The target was the dihydroxyacetone kinase transcriptional activator DhaS, from Bacillota.

Target sequence: MSSSQITKKVLGDALKELMRSKPLNKISIQNIVDECGLNRQTFYYHFHDIYDLLGWIYEKEAVEKIAQYKSYKHWTEGFYHVFKYIEDNKSFCMNTLNSLGREHLDNYLYSVTYDLVLGVVYELSNNMKVKEEHKKFIANFYTLAFIGLIIQWMKNGMKEDPKIIIEDLSELIEGNFIKALQKYENEDDSQ

Starting nanobody, numbered sequentially along the chain: QVQLVETGGGLVQPGGSLKLSCAASGSTRGINIMGWYRQAPGKQRELVATMGLYGYTYSEDSVKGRFTISRDNAKNTVYLQMNSLKPEDTAVYYCNAEKSFGGIESYWGQGTQVTVSS

Predicted starting complex, target first:
Amino acid sequence: MSSSQITKKVLGDALKELMRSKPLNKISIQNIVDECGLNRQTFYYHFHDIYDLLGWIYEKEAVEKIAQYKSYKHWTEGFYHVFKYIEDNKSFCMNTLNSLGREHLDNYLYSVTYDLVLGVVYELSNNMKVKEEHKKFIANFYTLAFIGLIIQWMKNGMKEDPKIIIEDLSELIEGNFIKALQKYENEDDSQ
Amino acid sequence: QVQLVETGGGLVQPGGSLKLSCAASGSTRGINIMGWYRQAPGKQRELVATMGLYGYTYSEDSVKGRFTISRDNAKNTVYLQMNSLKPEDTAVYYCNAEKSFGGIESYWGQGTQVTVSS
């Protein structure tokens, strides 16, 4: 790990710790550097503002905490780990959701969810003549819908069991991906 | 803007190995999918392998078991380890990176030639 990456990690850990007890809009750069024994000049060398640091934290969390679970065989297992990350980091994620930095949580959820959904689309279309643009459209549509359900679950206090949500999603989308792909295959193939 | 730089192409004997590398630079935040496509003479560009930020991988059946995609997200770099190369693997290999919703911001490298000659 480079010296720069170590410093970014120290700043990130400080922000995450402060977010356990303070809303993001009440946290200053001075609070962050005091928390970790650095100075404002060191902060600005690495980040433009607190929201830049927040974005870096979510990108790093996607790499370190989600990617370690290589459970590709079943998209539902991968999706379950997204719910578990949010549950395990409840105060951090809820603080972000209720802040001006919400876009970073949204981008995180999109990236990991689109990964999983696109994978399902590729597997189901392996031997079908469907244009890449149509495969990606299907994946994007369902990704946005799934993110909506995750956000709703968060706003409702994370009360419903993620396994039940995922089971309902699996039943709802069973056949729908195939039907959408078949519709595009008929159109693309008839050309 | 995202710039993609491919390395590792070349001439190799059948059965040989090559490792392709592609580093992304510029405004790389938000890149969620990286992968490799190839285009043989007279053929359409085809997907070879792709890898997401979460670690999901997909590889075409023709290369499964022979090609392995990997990714260093901290460096925004994707790799393609190509083993047991065959003449039909001869193509220009293109790196691809996708940023934002459904690949709307799609970036391509210049391509690197891989030639498998008998």

All structures and binding effects described here were predicted by computation, and none was measured.

## Mutant 1: G30D, Y56D, S100G

G30D, Y56D and S100G changed the binder's CDR1, CDR2 and CDR3, respectively. The starting design, the first incumbent, could not be placed reliably on the target, so its contacts were unknown. The swaps left the predicted hold looser. The mutant's placement was also uncertain, leaving the loss unexplained.

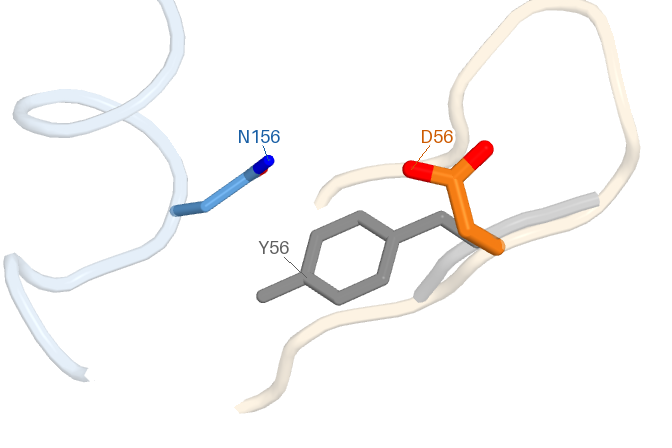
Y56D near target N156, with the old binder laid onto the new pose (old side chain gray, new orange, target residues blue). The close-ups each come from a single predicted structure, whose polar contacts are dashed; only those that persist from model to model count as bonds in the text.

## Mutant 2: R29Y, G52Q, G103N

R29Y (CDR1), G52Q (CDR2) and G103N (CDR3) replaced an arginine and two glycines with no known partners. Relative to the incumbent, predicted affinity was lowered. No dependable binding mode emerged to show why.

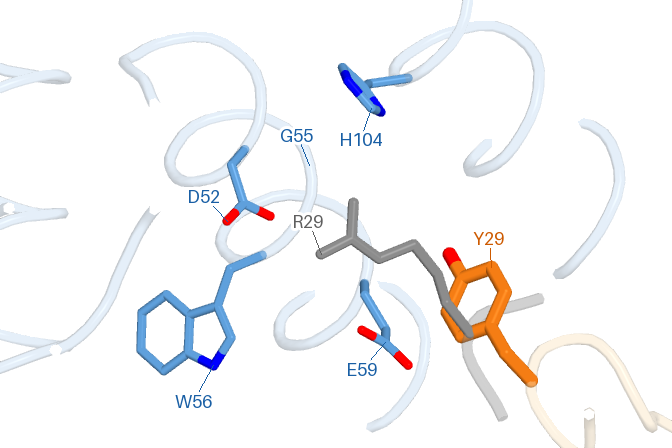
R29Y with target D52, G55, W56, E59 and H104.

## Mutant 3: Y54L, Y56E, G102S

Y54L and Y56E removed two CDR2 tyrosines, and G102S a CDR3 glycine, all without established contacts. In predicted binding, this was a step backward. The complex remained uncertain, and no single swap could be blamed.

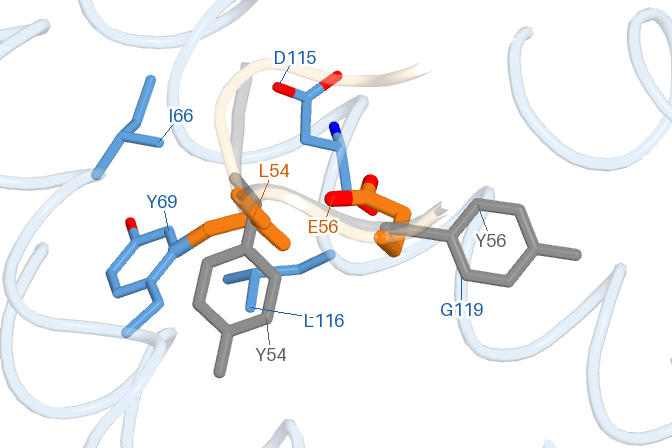
Y54L and Y56E near target I66, Y69, D115, L116 and G119, with the old binder laid onto the new pose.

## Mutant 4: L53S

L53S made a CDR2 leucine of unknown role small and polar. It left the modelled hold looser than the incumbent's. There were again no trustworthy contacts to interpret.

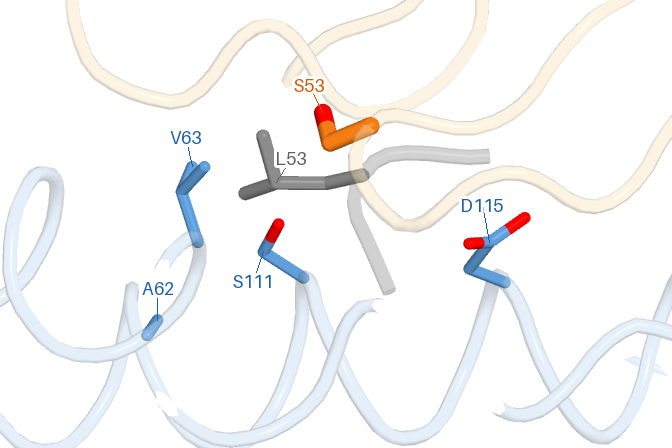
L53S with target A62, V63, S111 and D115.

## Mutant 5: N32I

N32I put a hydrophobic side chain in place of a CDR1 asparagine with no assigned partner. Computed affinity fell. The binder's position stayed unresolved, as did the cause.

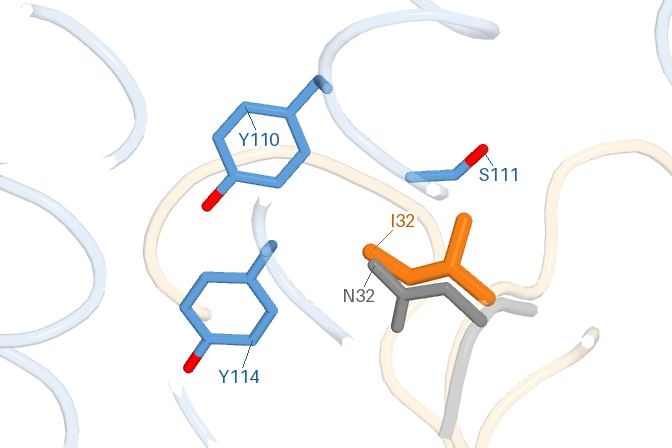
N32I with target Y110, S111 and Y114.

## Mutant 6: Y54L

Y54L alone replaced the CDR2 tyrosine, whose contacts were still unknown. In predicted binding it was an improvement, and it became the incumbent.

The binder now had a well-defined position. Its L54 nestled against target I66, A67, V112 and D115, with a backbone hydrogen bond to D115. Leucine probably fitted this largely hydrophobic patch between helices better than a bulky ring. Its benefit had evidently been masked by the companion swaps in mutant 3.

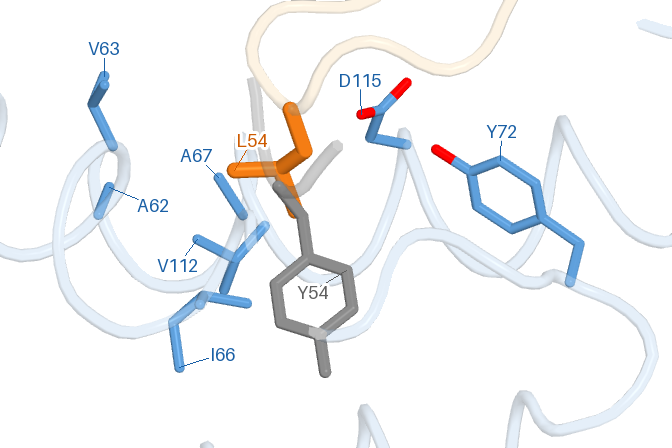
Y54L with target A62, V63, I66, A67, Y72, V112 and D115.

## Mutant 7: F101Y

F101Y added a hydroxyl to a CDR3 ring that rested on target D106. It left the predicted hold about as it was, and was not kept.

Y101 also reached target N107 and Y110. Elsewhere, gains included a salt bridge from binder R29 to target E59, but binder L54 and Y56 lost some packing. These changes may have cancelled out.

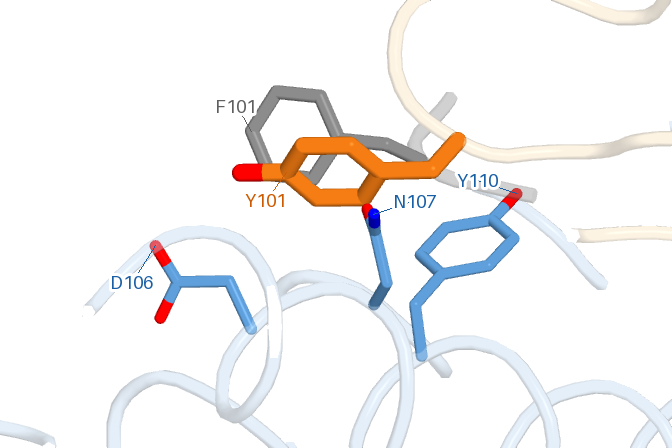
F101Y with target D106, N107 and Y110.

## Mutant 8: L54N, Y58L, G102F

L54N and Y58L altered CDR2, and G102F altered CDR3. Binder L54 had filled the hydrophobic patch, Y58 lay against target Y122, and the G102 backbone hydrogen-bonded to target N140. Predicted affinity dropped sharply.

The binder could no longer be placed reliably. Polar asparagine plausibly suited the patch poorly, although either other swap could have contributed.

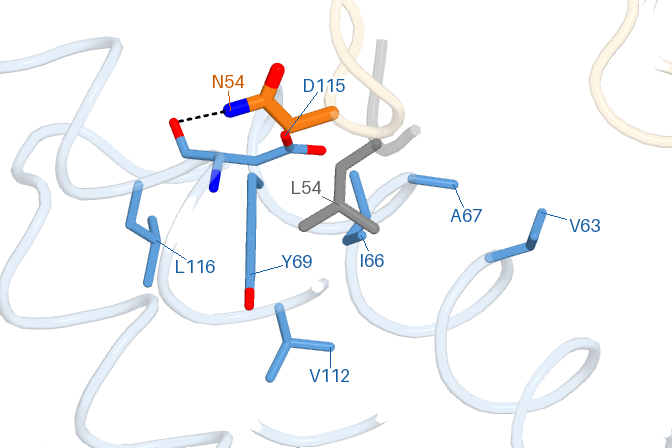
L54N with target V63, I66, A67, Y69, V112, D115 and L116.

## Mutant 9: S100G, F101Y

S100G and F101Y changed adjacent CDR3 residues that contacted target Y110 and D106, respectively. In computed binding, the pair was a large improvement and was carried forward.

G100 only grazed target N107 and Y110, while Y101 lay against D106, Y110 and L144 and made a backbone hydrogen bond to N107. Binder N32 gained packing with target Y110 and a hydrogen bond to S111. Since F101Y alone had been neutral, S100G made the difference here, perhaps by giving the loop room and flexibility to seat the tyrosine.

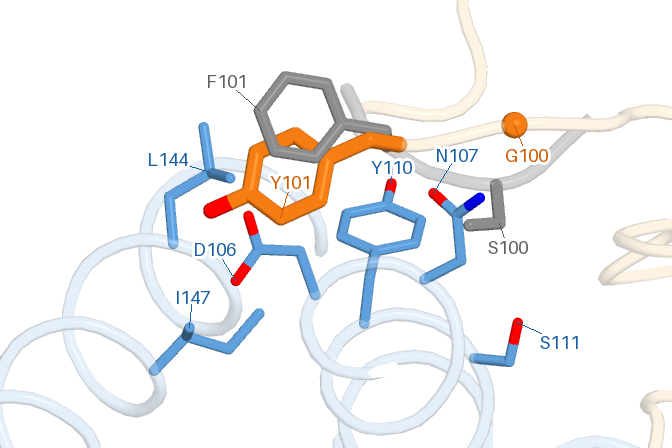
F101Y and S100G with target D106, N107, Y110, S111, L144 and I147.

## Mutant 10: R29S, Y101F, G102F

R29S removed a CDR1 arginine that formed a salt bridge with target D52 and leaned on G55 and W56. In CDR3, Y101F changed the ring beside target D106, Y110 and L144, and G102F enlarged a glycine that skimmed Y110 and N140. The swaps left the predicted hold far looser.

S29 hydrogen-bonded to target E59, F101 traded L144 for I147, and F102 reached L144. The salt bridge was gone, as were hydrogen bonds to target N107 and S111. The new hydrophobic contacts apparently could not compensate.

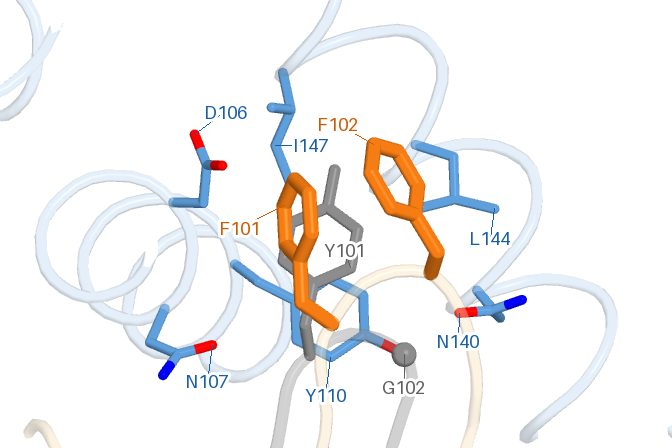
Y101F and G102F with target D106, N107, Y110, N140, L144 and I147.

## Mutant 11: R29S, G102P

R29S again removed the partner of target D52, while G102P stiffened CDR3 where it brushed target Y110 and N140. Modelled affinity was lowered relative to the incumbent.

S29 again bonded to target E59, P102 made no lasting contact, and binder N32 lost its interactions with target Y110 and S111. Losing a positive charge beside acidic residues, constraining the loop, or both could account for the result.

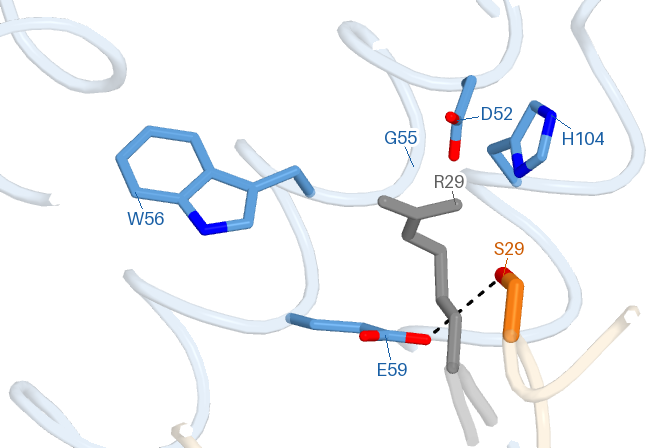
R29S with target D52, G55, W56, E59 and H104.

## Mutant 12: G100P, G102L, G103L

G100P, G102L and G103L replaced three CDR3 glycines, each in light contact with target Y110. In predicted binding, this was a large step backward.

No reliable placement survived. Despite touching little, these glycines may have permitted a backbone shape or close approach that proline and leucine could not.

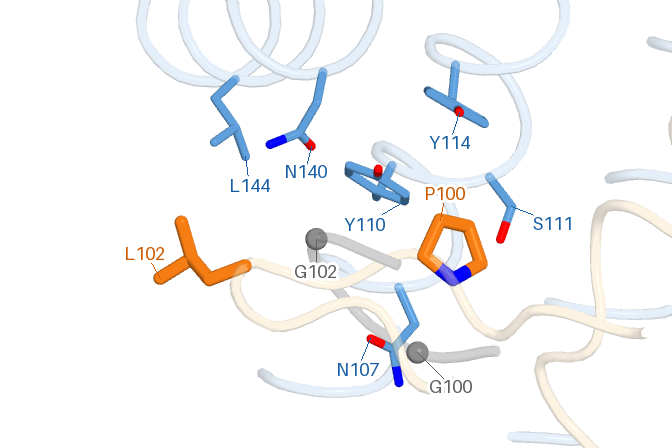
G100P and G102L near target N107, Y110, S111, Y114, N140 and L144, with the mutant laid onto the earlier design's pose.

## Mutant 13: Y56N

Y56N shortened a CDR2 side chain that lay across target D115, L116 and G119. It left the predicted hold tighter and was retained.

N56 kept only the D115 contact, but added a hydrogen bond to it. A neutral amide donor probably suited this carboxylate better than the ring did. The acidic residues tried here in mutants 1 and 3 might have repelled it, though neither was tested alone.

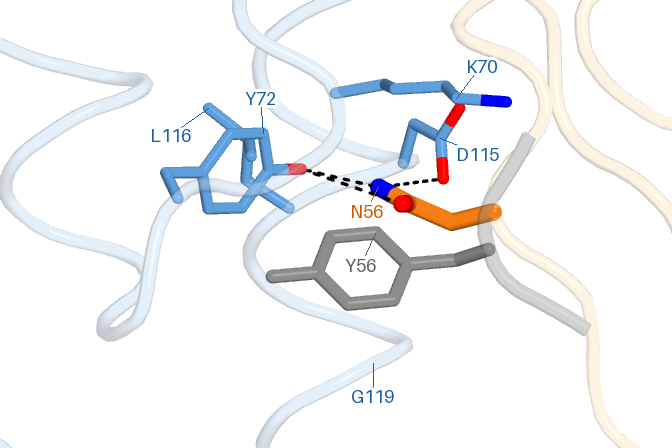
Y56N with target K70, Y72, D115, L116 and G119.

## Mutant 14: G30N, L53S, Y58F

G30N changed a CDR1 glycine with no steady partner. In CDR2, L53S replaced a leucine touching target S111, with its backbone bonded to D115, and Y58F trimmed the tyrosine against target Y122. Computed affinity rose, and this mutant became the incumbent.

N30 met target N107, and F58 stayed against Y122. S53 kept the D115 bond and added hydrogen bonds to the side chain and backbone of S111, while binder K64 lost one to target N126. The added polar contacts may have helped, but no swap was isolated. L53S alone had hurt the starting design, so any benefit probably depended on context.

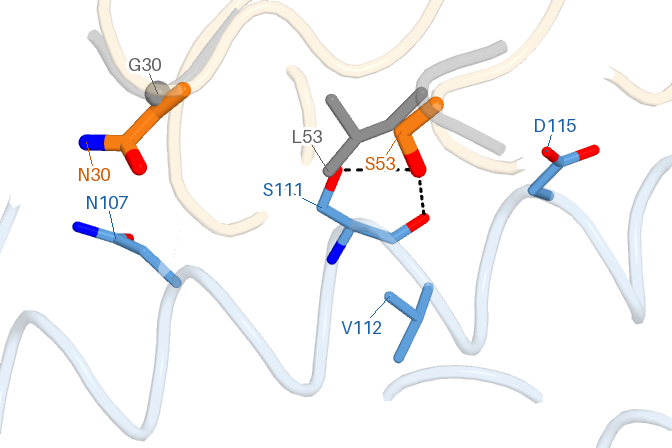
L53S and G30N with target N107, S111, V112 and D115.

## Mutant 15: I33G, F58L

I33G removed a CDR1 side chain that lightly touched target Y114 and L118, and F58L replaced the CDR2 ring against target Y122. In predicted binding, the pair was a major setback.

G33 had no steady contact, while L58 touched target L118 and Y122. Binder S53 lost its bond to the target S111 backbone, and binder E98 and Y101 lost packing with target K136 and I147. These scattered losses suggested that I33 supported the loops, that position 58 needed a ring, or both.

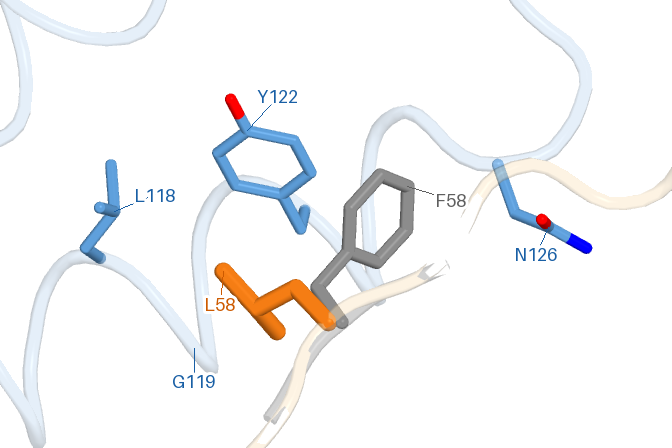
F58L with target L118, G119, Y122 and N126.

## Mutant 16: F58Y

F58Y restored the hydroxyl on the CDR2 ring beside target Y122. It left the modelled hold essentially unchanged, and the incumbent stayed.

Y58 made the same contact, so the hydroxyl appeared dispensable. The gain in mutant 14 therefore probably came from G30N, L53S or both.

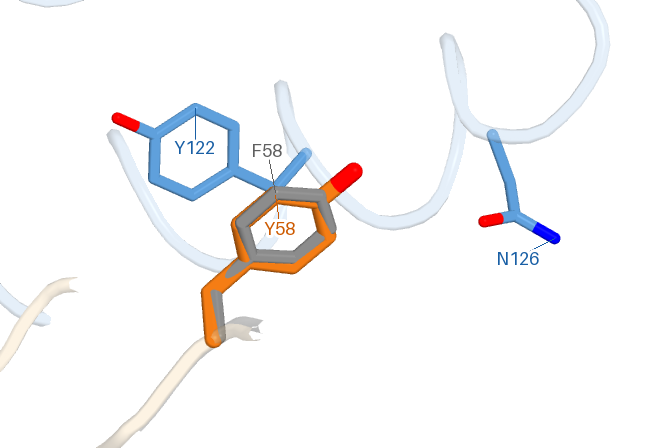
F58Y with target Y122 and N126.

## Mutant 17: L54F

L54F enlarged the CDR2 leucine seated among target I66, A67, V112, D115 and L116. Predicted affinity was lowered, and the swap was dropped.

F54 reached target Y72 and G78 but lost A67, and kept its backbone bond to D115. The contacts alone did not explain the decline. Since tyrosine had also fared worse than leucine, the patch probably accommodated rings less well.

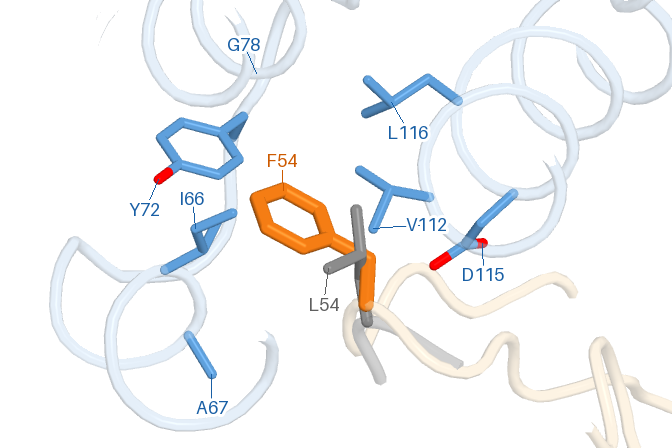
L54F with target I66, A67, Y72, G78, V112, D115 and L116.

## The final design

The best design was mutant 14, carrying G30N, L53S, Y54L, Y56N, Y58F, S100G and F101Y. It had a confidently modelled interface and was predicted to bind far better than the start.

Final sequence: QVQLVETGGGLVQPGGSLKLSCAASGSTRNINIMGWYRQAPGKQRELVATMGSLGNTFSEDSVKGRFTISRDNAKNTVYLQMNSLKPEDTAVYYCNAEKGYGGIESYWGQGTQVTVSS

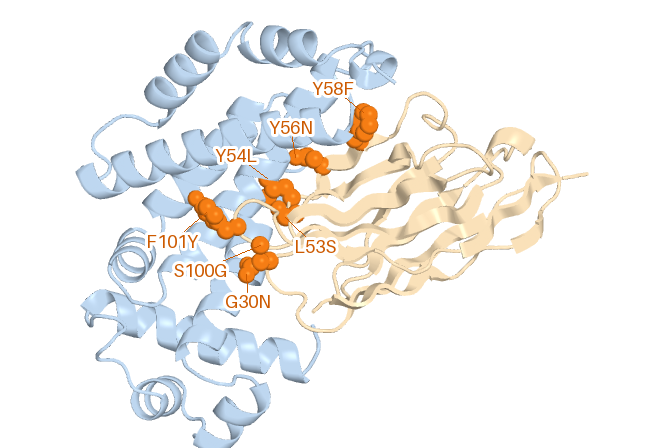
The final complex, with the target pale blue, the binder pale orange and side chains that differ from the start as orange spheres.

## What the predictions favored

In CDR2, the predictions favored leucine at binder position 54, against target I66, A67, V112 and L116. Small polar neighbors suited the adjoining target residues: S53 bonded to S111, and N56 joined the backbone of positions 53 to 55 in bonding to D115. Either phenylalanine or tyrosine served at 58, against target Y122.

In CDR3, they favored Y101 against target D106, Y110, L144 and I147, together with glycine at 100. The best model also paired binder R29 with acidic target D52 and E59, binder N30 and N32 with target N107 and S111, and binder E98 and framework Y37 with target K136.

The clearest changes to avoid were aromatic rings at binder position 54 and isoleucine at 32. Replacing R29, I33, G102 or G103, or placing asparagine at 54, an acid at 56 or leucine at 58, also accompanied weaker predicted binding, although only in combination with other swaps.